# Substitutions in a minibinder against L antigen family member 3

The target is L antigen family member 3 from Flustrina, or possibly one domain of it.

Target sequence: MSMDLTATSKPLLTANVCIPFFTDKDAEIAYNTLRVDKEPPRGGCVKTLSVEGKNLNISYTATDPKKLRVGINSFMDSLTLVIETIQMFGGSIDT

Starting minibinder sequence: MSLKALLRIARLQDGKEIRIIFALENGEPITIYIFFNSDDDTYKVVIEHGGRTYRFDAPDEEEAEEEIEEILEKILQ

In silico complex, binder last:
């Protein structure tokens, strides 16, 4: 049903990460791949992805620094794999 | 916070600057900029907090991670 993130009575901790790619196409590939790759949420941790031009933007919100760290770690591991995959096949279109 | 993954991404995106902004409770944000320069094979790191700037170069991921953690420990103390 609906999620009410604005109702929290505690300060939210946030992390905002901006990852630049070499092309807007690469950023879009990463975005589309990662938005379907469900990470198991652990209460109080919300991830929002967006892409602007060549930049992939990730915003994490959590009520606990440990949960923020776990969420970031899991996502960054997935992102690393996606980037490695893009670089492995990225040259196939250059020519 | 997985610094290893961030440093690996910086190396993969050679020359492109990664920016991380932490907004933690009861404090000023911590901003981290990381990029890898393949010309001299070094990590360039800048950490900003409370009007202070910490800047260093590191020859590998291990030294970069260690120095970032040391700086963050001092900031969060």
């Amino acid at each position: 049903m609906s999620m009410d993130l604005t109702a929290t009575s505690k300060p939210l901790l946030t992390a905002n990460v901006c990852i630049p790619f070499f092309t807007d196409k690469d950023a879009e590939i990463a975005y589309n791949t990662l938005r379907v790759d469900k990470e198991p949420p652990r209460g109080g941790c919300v991830k929002t992805l967006s892409v602007e031009g060549k930049n992939l933007n990730i915003s994490y919100t959590a009520t606990d620094p440990k949960k923020l760290r776990v969420g970031i770690n899991s996502f960054m591991d997935s992102l690393t794999l996606v980037i490695e995959t893009i670089q492995m096949f990225g040259g196939s279109i250059d020519t | 916070m997985s610094l290893k993954a961030l440093l690996r991404i910086a190396r993969l995106q050679d020359g492109k600057e990664i920016r991380i902004i932490f907004a933690l409770e009861n404090g000023e944000p911590i901003t981290i900029y990381i990029f890898f320069n393949s010309d001299d094979d070094t990590y360039k790191v800048v950490i900003e907090h409370g009007g202070r700037t910490y800047r260093f170069d590191a020859p590998d991921e291990e030294e970069a991670e260690e120095e970032i953690e040391e700086i963050l420990e001092k900031i969060l103390q």

All structures and effects on binding described here come from a computational model, and none has been measured.

## The paired strand and the first helix

The first mutant combines I20Y and I21E in the binder's first strand, and its predicted affinity is higher than that of the starting design. Ile20 rests against target Val17, whereas the larger Tyr20 also reaches target Ile72. Glu21 keeps the main-chain hydrogen bond that Ile21 makes with target Asn16. The ring's longer reach may explain the gain, although the two substitutions are not tested separately. Both enter the baseline, the best design so far, on which each new mutant is built and against which it is compared.

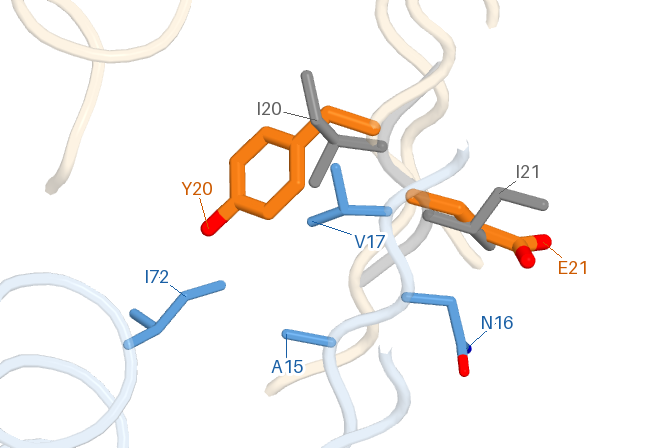
I20Y and I21E are shown near target Ala15, Asn16, Val17 and Ile72, with old side chains in gray, new ones in orange and target residues in blue. Only one of the repeated predictions is pictured each time, with dashes for its possible hydrogen bonds; some don't hold up in repeat predictions, and the text doesn't count them.

Pairing I9Y in the first helix with A23Q in the strand is predicted to weaken binding greatly. In the baseline, Ile9 sits among target Ile19, Leu79, Thr80 and Ile83, and Ala23 pairs with the backbone of target Thr14. The mutant cannot be placed reliably on the target, so its contacts are unknown. Tyrosine may be too bulky for this mostly hydrophobic pocket, but Gln23 could also contribute. Neither is kept.

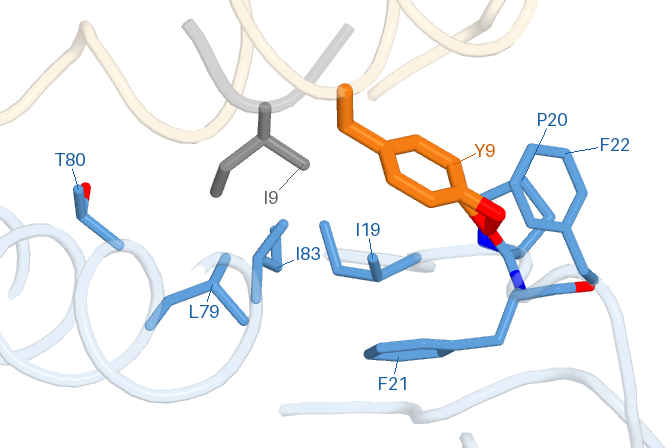
I9Y is shown among target Ile19, Leu79, Thr80 and Ile83.

With Q13L in the loop after the helix and L24A at the end of the strand, predicted binding is improved. Gln13 forms hydrogen bonds to target Gln87 and the backbone of target Pro20. Leu13 gives these up but still lies against target Phe22 and Ile83, suggesting that a nonpolar side chain suits this patch. Binder position 24 only grazes the target before and after. Both substitutions join the baseline.

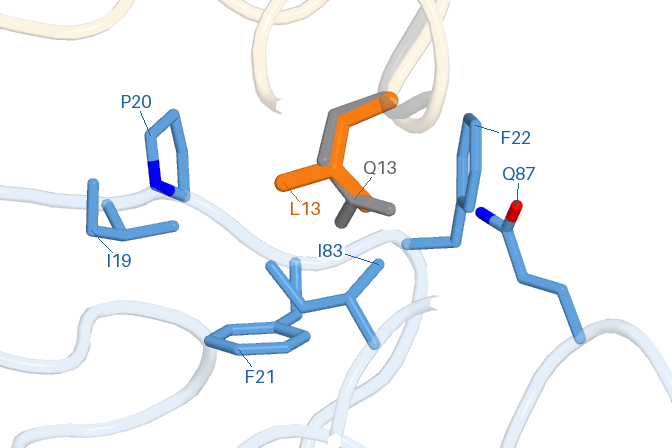
Q13L is drawn with target Pro20, Phe22, Ile83 and Gln87.

The triple mutant S2N, Y20W and E21H scores below the baseline and is set aside. Near the binder's N terminus, Asn2 retains serine's contacts with target Asn73 and adds hydrogen bonds to that residue's backbone and to target Asp77. Tyr20 now contacts only target Val17, while Trp20 extends to Ile72 and Met76 as well. His21 preserves the backbone pairing with target Asn16. These added contacts do not explain the decline.

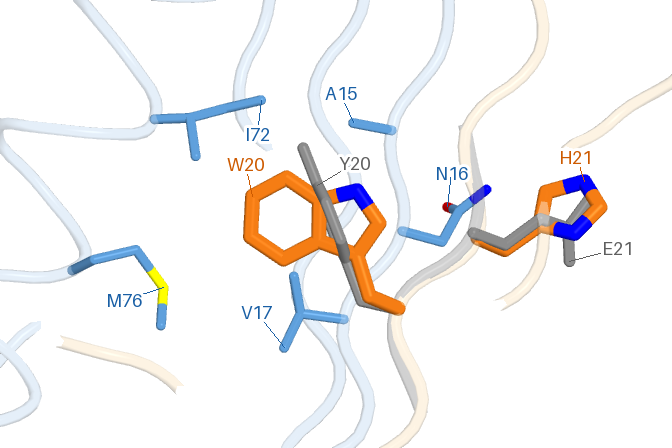
Y20W and E21H appear beside target Asn16, Val17, Ile72 and Met76.

Predicted binding is essentially unchanged by I9V, E17K and F22L, so the baseline stands. Val9 keeps target Leu79 and Ile83 as neighbors but exchanges Ile19 and Thr80 for Met76, and binder Ile18 also loses target Ile19. Loop residue 17 remains peripheral with either charge, and Leu22 covers target Ala15 as phenylalanine does. Somewhat smaller hydrophobic side chains thus appear tolerable at binder positions 9 and 22.

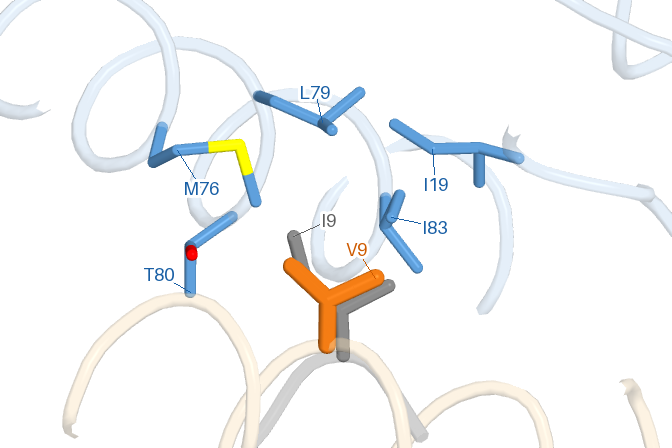
I9V is shown with target Ile19, Met76, Leu79, Thr80 and Ile83.

## The connecting loop and the adjoining strand

The combination of L13V and R19V is computed to be strongly unfavorable and is discarded. The shorter Val13 loses leucine's packing against target Phe22 and Ile83 and only skims the surface. Val19 maintains the main-chain hydrogen bond to target Cys18 but lacks arginine's packing on that residue. Either loss could matter, and a new contact between binder Lys16 and target Phe21 evidently does not compensate.

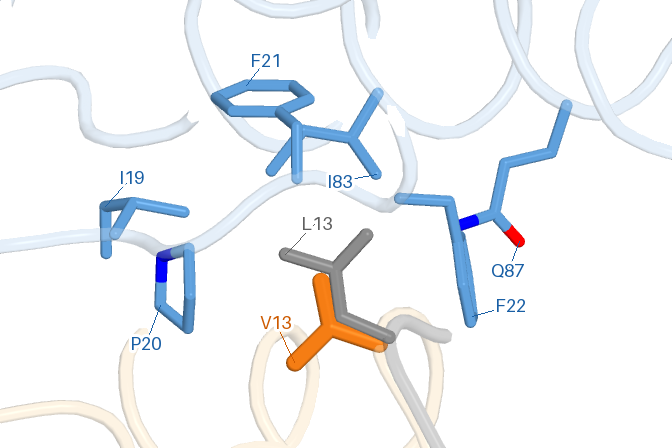
L13V is drawn near target Pro20, Phe22, Ile83 and Gln87.

A mutant carrying E17A and A23F scores about level with the baseline and is not adopted. Ala17, like the glutamate it replaces, hardly reaches target Cys18 and Pro20. Phe23 keeps the backbone bond to target Thr14 and now packs against that residue, while binder Glu21 gains a hydrogen bond to target Asn16. Extra contact with these polar strand residues seems to offer little.

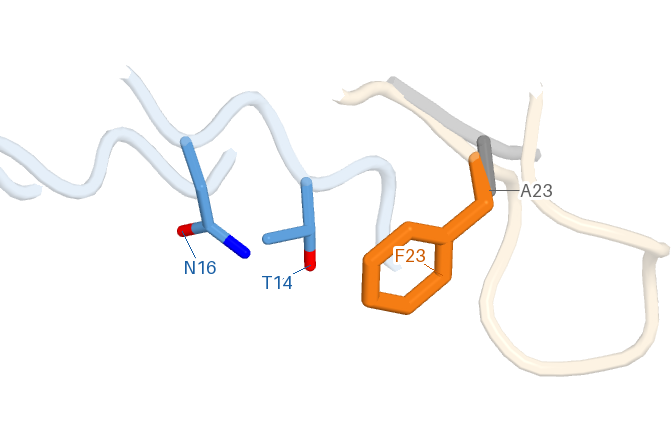
A23F appears alongside target Thr14 and Asn16.

Predicted affinity is much lower when I18W and F22M are introduced into the strand. Ile18 contacts only target Ile19, whereas Trp18 spreads across Val17, Ile19, Pro20 and Met76. Met22 retains little of phenylalanine's contact with target Ala15. Binder Leu13 and Lys16 gain neighbors, but binder Ser2 loses its hydrogen bond to target Asn73, and Ala5 and Ile9 lose target Met76 and Ile19, respectively. One reading is that the bulky indole displaces the binder's helix. The baseline is retained.

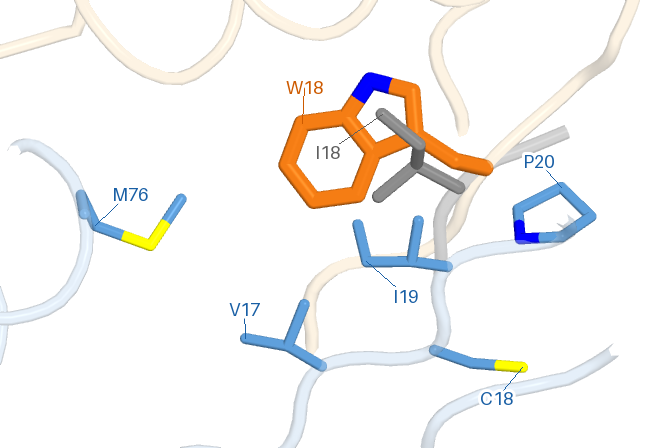
I18W is shown among target Val17, Ile19, Pro20 and Met76.

The acidic pair K16E and I18E is predicted to weaken binding sharply and is not carried forward. Glu16 lies against target Pro20 and Phe22, as lysine does, and adds a salt bridge to target Lys54. Glu18 still meets target Ile19, but placing a carboxylate against a hydrophobic side chain probably carries a desolvation cost, which may outweigh the salt bridge. Elsewhere, binder Leu13 loses target Phe22, although Tyr20 gains target Ile19 and Met76.

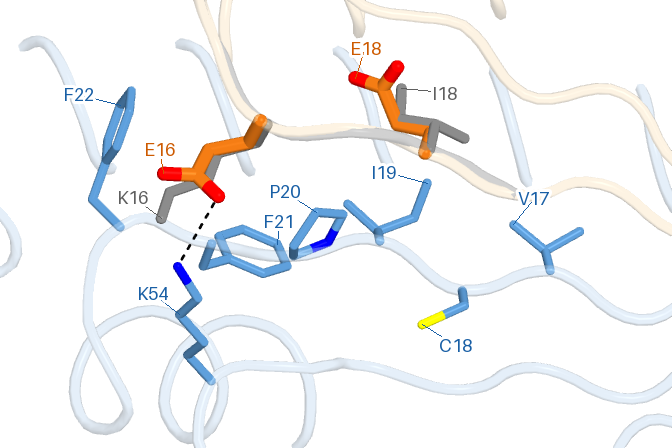
K16E and I18E are drawn with target Ile19, Pro20, Phe22 and Lys54.

## The face of the target helix

Together, S2N, R8Y and D14E are computed to be roughly neutral, leaving the baseline in place. In the binder's helix, Tyr8 replaces arginine's salt bridge to target Glu84 with a hydrogen bond and lies against both Thr80 and Glu84, while binder Ile9 loses target Thr80. Asn2 stays beside target Asn73 without serine's backbone hydrogen bond, and loop residue 14 remains marginal. The gains and losses may cancel, or each may be small.

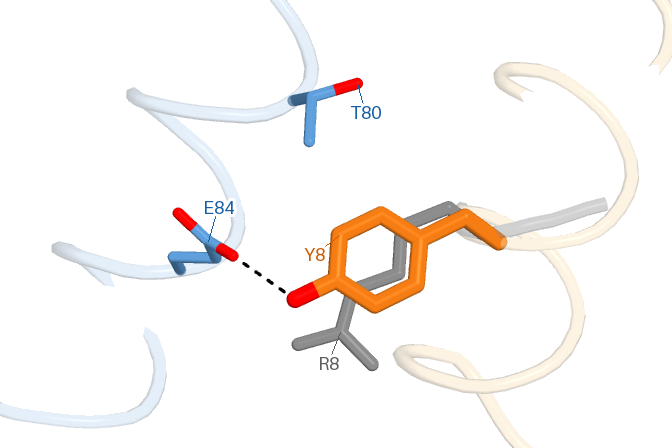
R8Y is shown beside target Thr80 and Glu84.

Predicted binding is reduced by the helix substitutions I9A and L12F, and both are dropped. Ala9 scarcely reaches the pocket that isoleucine fills. Binder Leu12 contacts target Ile83 and Glu84, whereas Phe12 shifts to Glu84 and Gln87 and loses the backbone hydrogen bond to the latter. Despite new contacts from binder Ala5 and Leu13, poorer coverage of the hydrophobic surface around target Ile83 is a plausible cause.

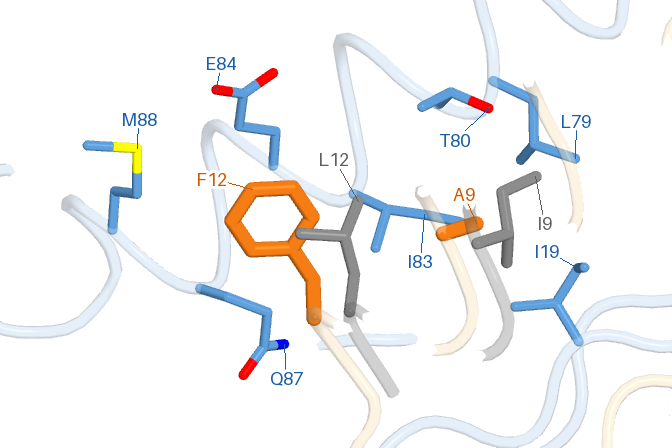
I9A and L12F appear with target Ile19, Leu79, Thr80, Ile83, Glu84 and Gln87.

The mutant bearing A5R, I9V and I18H scores above the baseline and replaces it. Where Ala5 touches only target Met76, Arg5 runs along Asn73, Met76 and Asp77, forming a hydrogen bond to the Asn73 backbone and a salt bridge with Asp77. Val9 trades target Thr80 for Met76, and His18 moves from target Ile19 to Pro20. Binder Tyr20 gains target Ile19 and Met76, and Leu13 gains target Phe21, while Lys16 loses target Phe22. Arginine's long aliphatic stem and charged tip appear well matched to this mixed surface, but its contribution is not isolated.

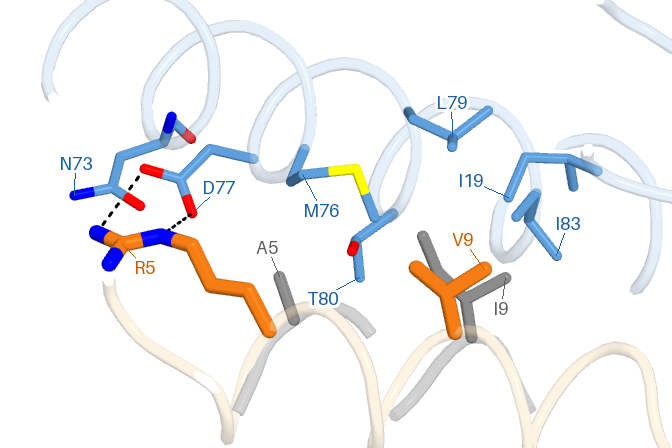
A5R and I9V are drawn with target Ile19, Asn73, Met76, Asp77, Leu79 and Ile83.

## The edges of the interface

With M1N, K16W and R19I, predicted affinity falls far below that of the baseline, which is kept. The binder's terminal Met1 lies against target Arg69 and Ile72, and the shorter, polar Asn1 loses both. Trp16 removes a positive charge near target Lys54 and shifts from target Pro20 to Phe22. Ile19 preserves the backbone bond to target Cys18. Binder Leu13, Tyr20 and Phe22 all lose hydrophobic contacts, suggesting a broad loosening that cannot be assigned to one substitution.

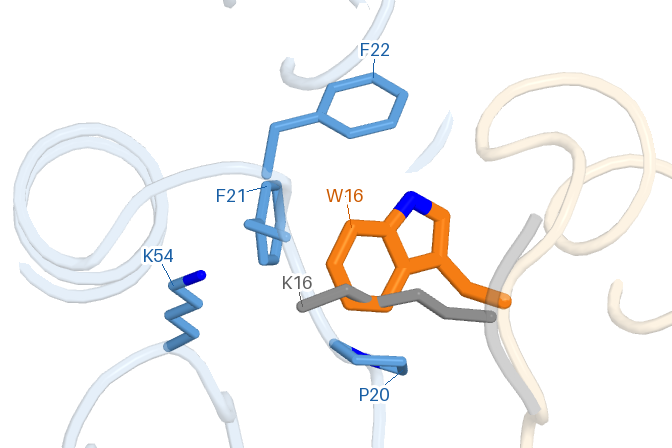
K16W is shown near target Pro20, Phe21, Phe22 and Lys54.

The strand substitutions R19K and E21L are computed to be unfavorable and are not retained. Both positions keep their main-chain hydrogen bonds, to target Cys18 and Asn16 respectively, and binder Ala23 even gains a hydrogen bond to target Thr14. The contacts offer no clear reason for this result.

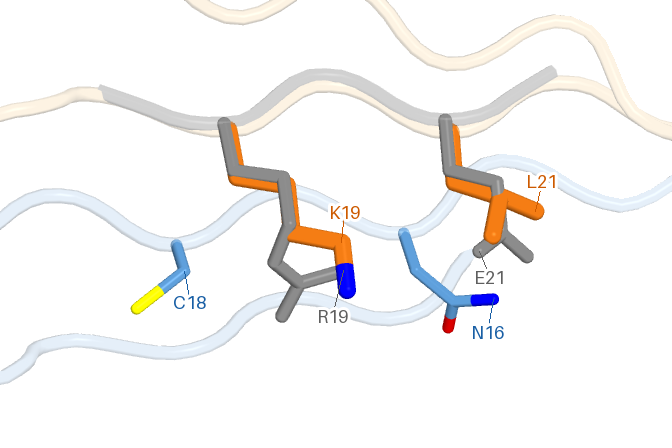
R19K and E21L appear opposite target Asn16 and Cys18.

Combining M1R, R8K and L13T greatly reduces predicted binding, so the baseline again stands. Arg1 gives up methionine's packing and brings a positive charge close to target Arg69. Lys8 preserves the salt bridge to target Glu84 and adds contact with Thr80. Thr13 keeps target Ile83 but loses the rings of target Phe21 and Phe22, and binder Tyr20 loses target Met76. Charge repulsion and lost hydrophobic contact seem likelier causes than the conservative change at position 8.

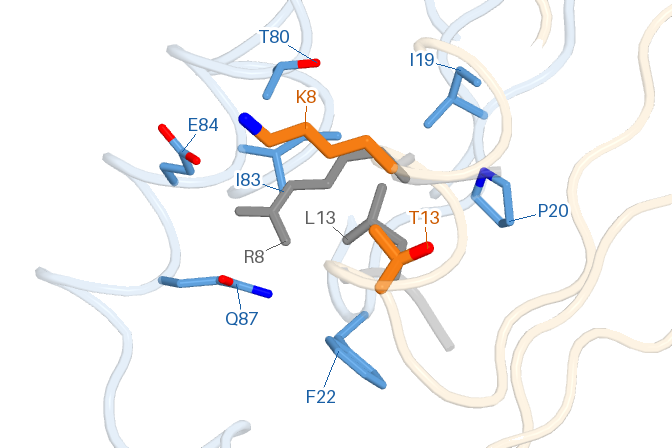
R8K and L13T are drawn with target Phe22, Thr80, Ile83 and Glu84.

When L13V is paired with A24E, predicted affinity is about the same, and neither is adopted. Here Val13 retains leucine's contacts with target Phe21, Phe22 and Ile83, and Glu24 rests on target Leu13, which alanine only brushes. Binder Lys16 gains both target phenylalanines, while Val9 loses target Ile83. Valine can therefore be accommodated at position 13. This casts suspicion on R19V in the earlier pairing, although the baseline has also changed since then.

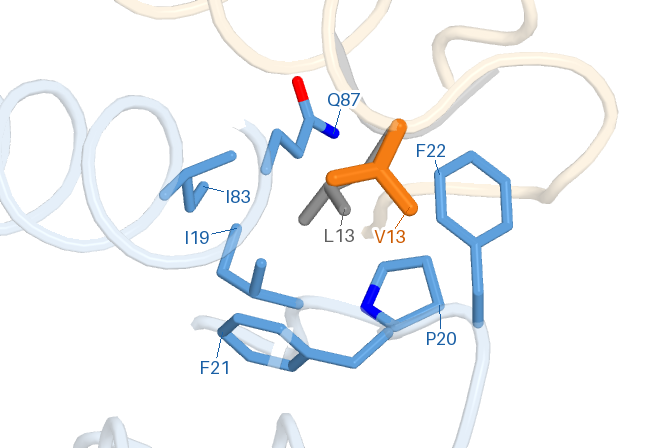
L13V is shown among target Phe21, Phe22 and Ile83.

## The complete interface

The best design overall is the baseline established by A5R, I9V and I18H, which also carries Q13L, I20Y, I21E and L24A. Its predicted affinity is far higher than that of the starting design, and its interface is modelled with confidence.

Final sequence: MSLKRLLRVARLLDGKEHRYEFAAENGEPITIYIFFNSDDDTYKVVIEHGGRTYRFDAPDEEEAEEEIEEILEKILQ

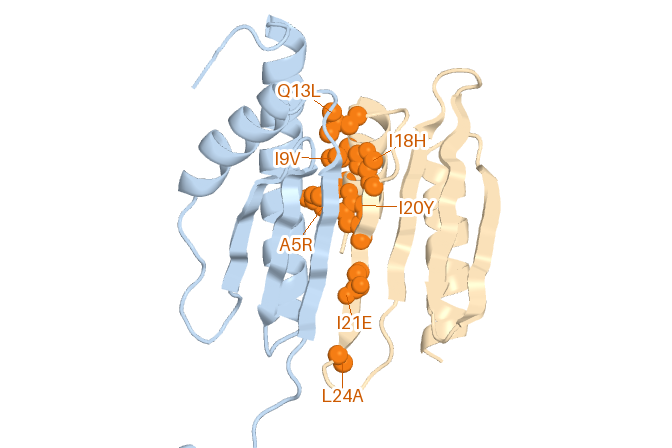
The whole final complex is shown with the target in pale blue, the binder in pale orange and the side chains that differ from the start as orange spheres.

The predictions favor a binder that pairs a strand with the target's strand and lays a helix along the target's helix. Because substitutions are always made in groups, preferences at single positions remain inferences. Binder residues 19, 21, 23 and 25 form backbone hydrogen bonds with target Cys18, Asn16, Thr14 and Leu12. The hydrophobic center favors valine or isoleucine at binder position 9, tyrosine at 20, phenylalanine or leucine at 22, and an aliphatic residue such as leucine at 13. Binder Leu6 and Leu12 cover target Met76 and Ile83. Around this center, the favored arrangement has Met1 against target Arg69 and Ile72, Arg5 paired with target Asp77, a salt bridge or hydrogen bond from position 8 to target Glu84, and histidine or isoleucine at position 18.

The predictions argue against tyrosine or alanine at binder position 9, tryptophan or glutamate at 16 and 18, threonine at 13, and asparagine or arginine at 1. They also favor keeping Arg19, since every mutant that replaces it scores lower, even with the backbone pairing intact.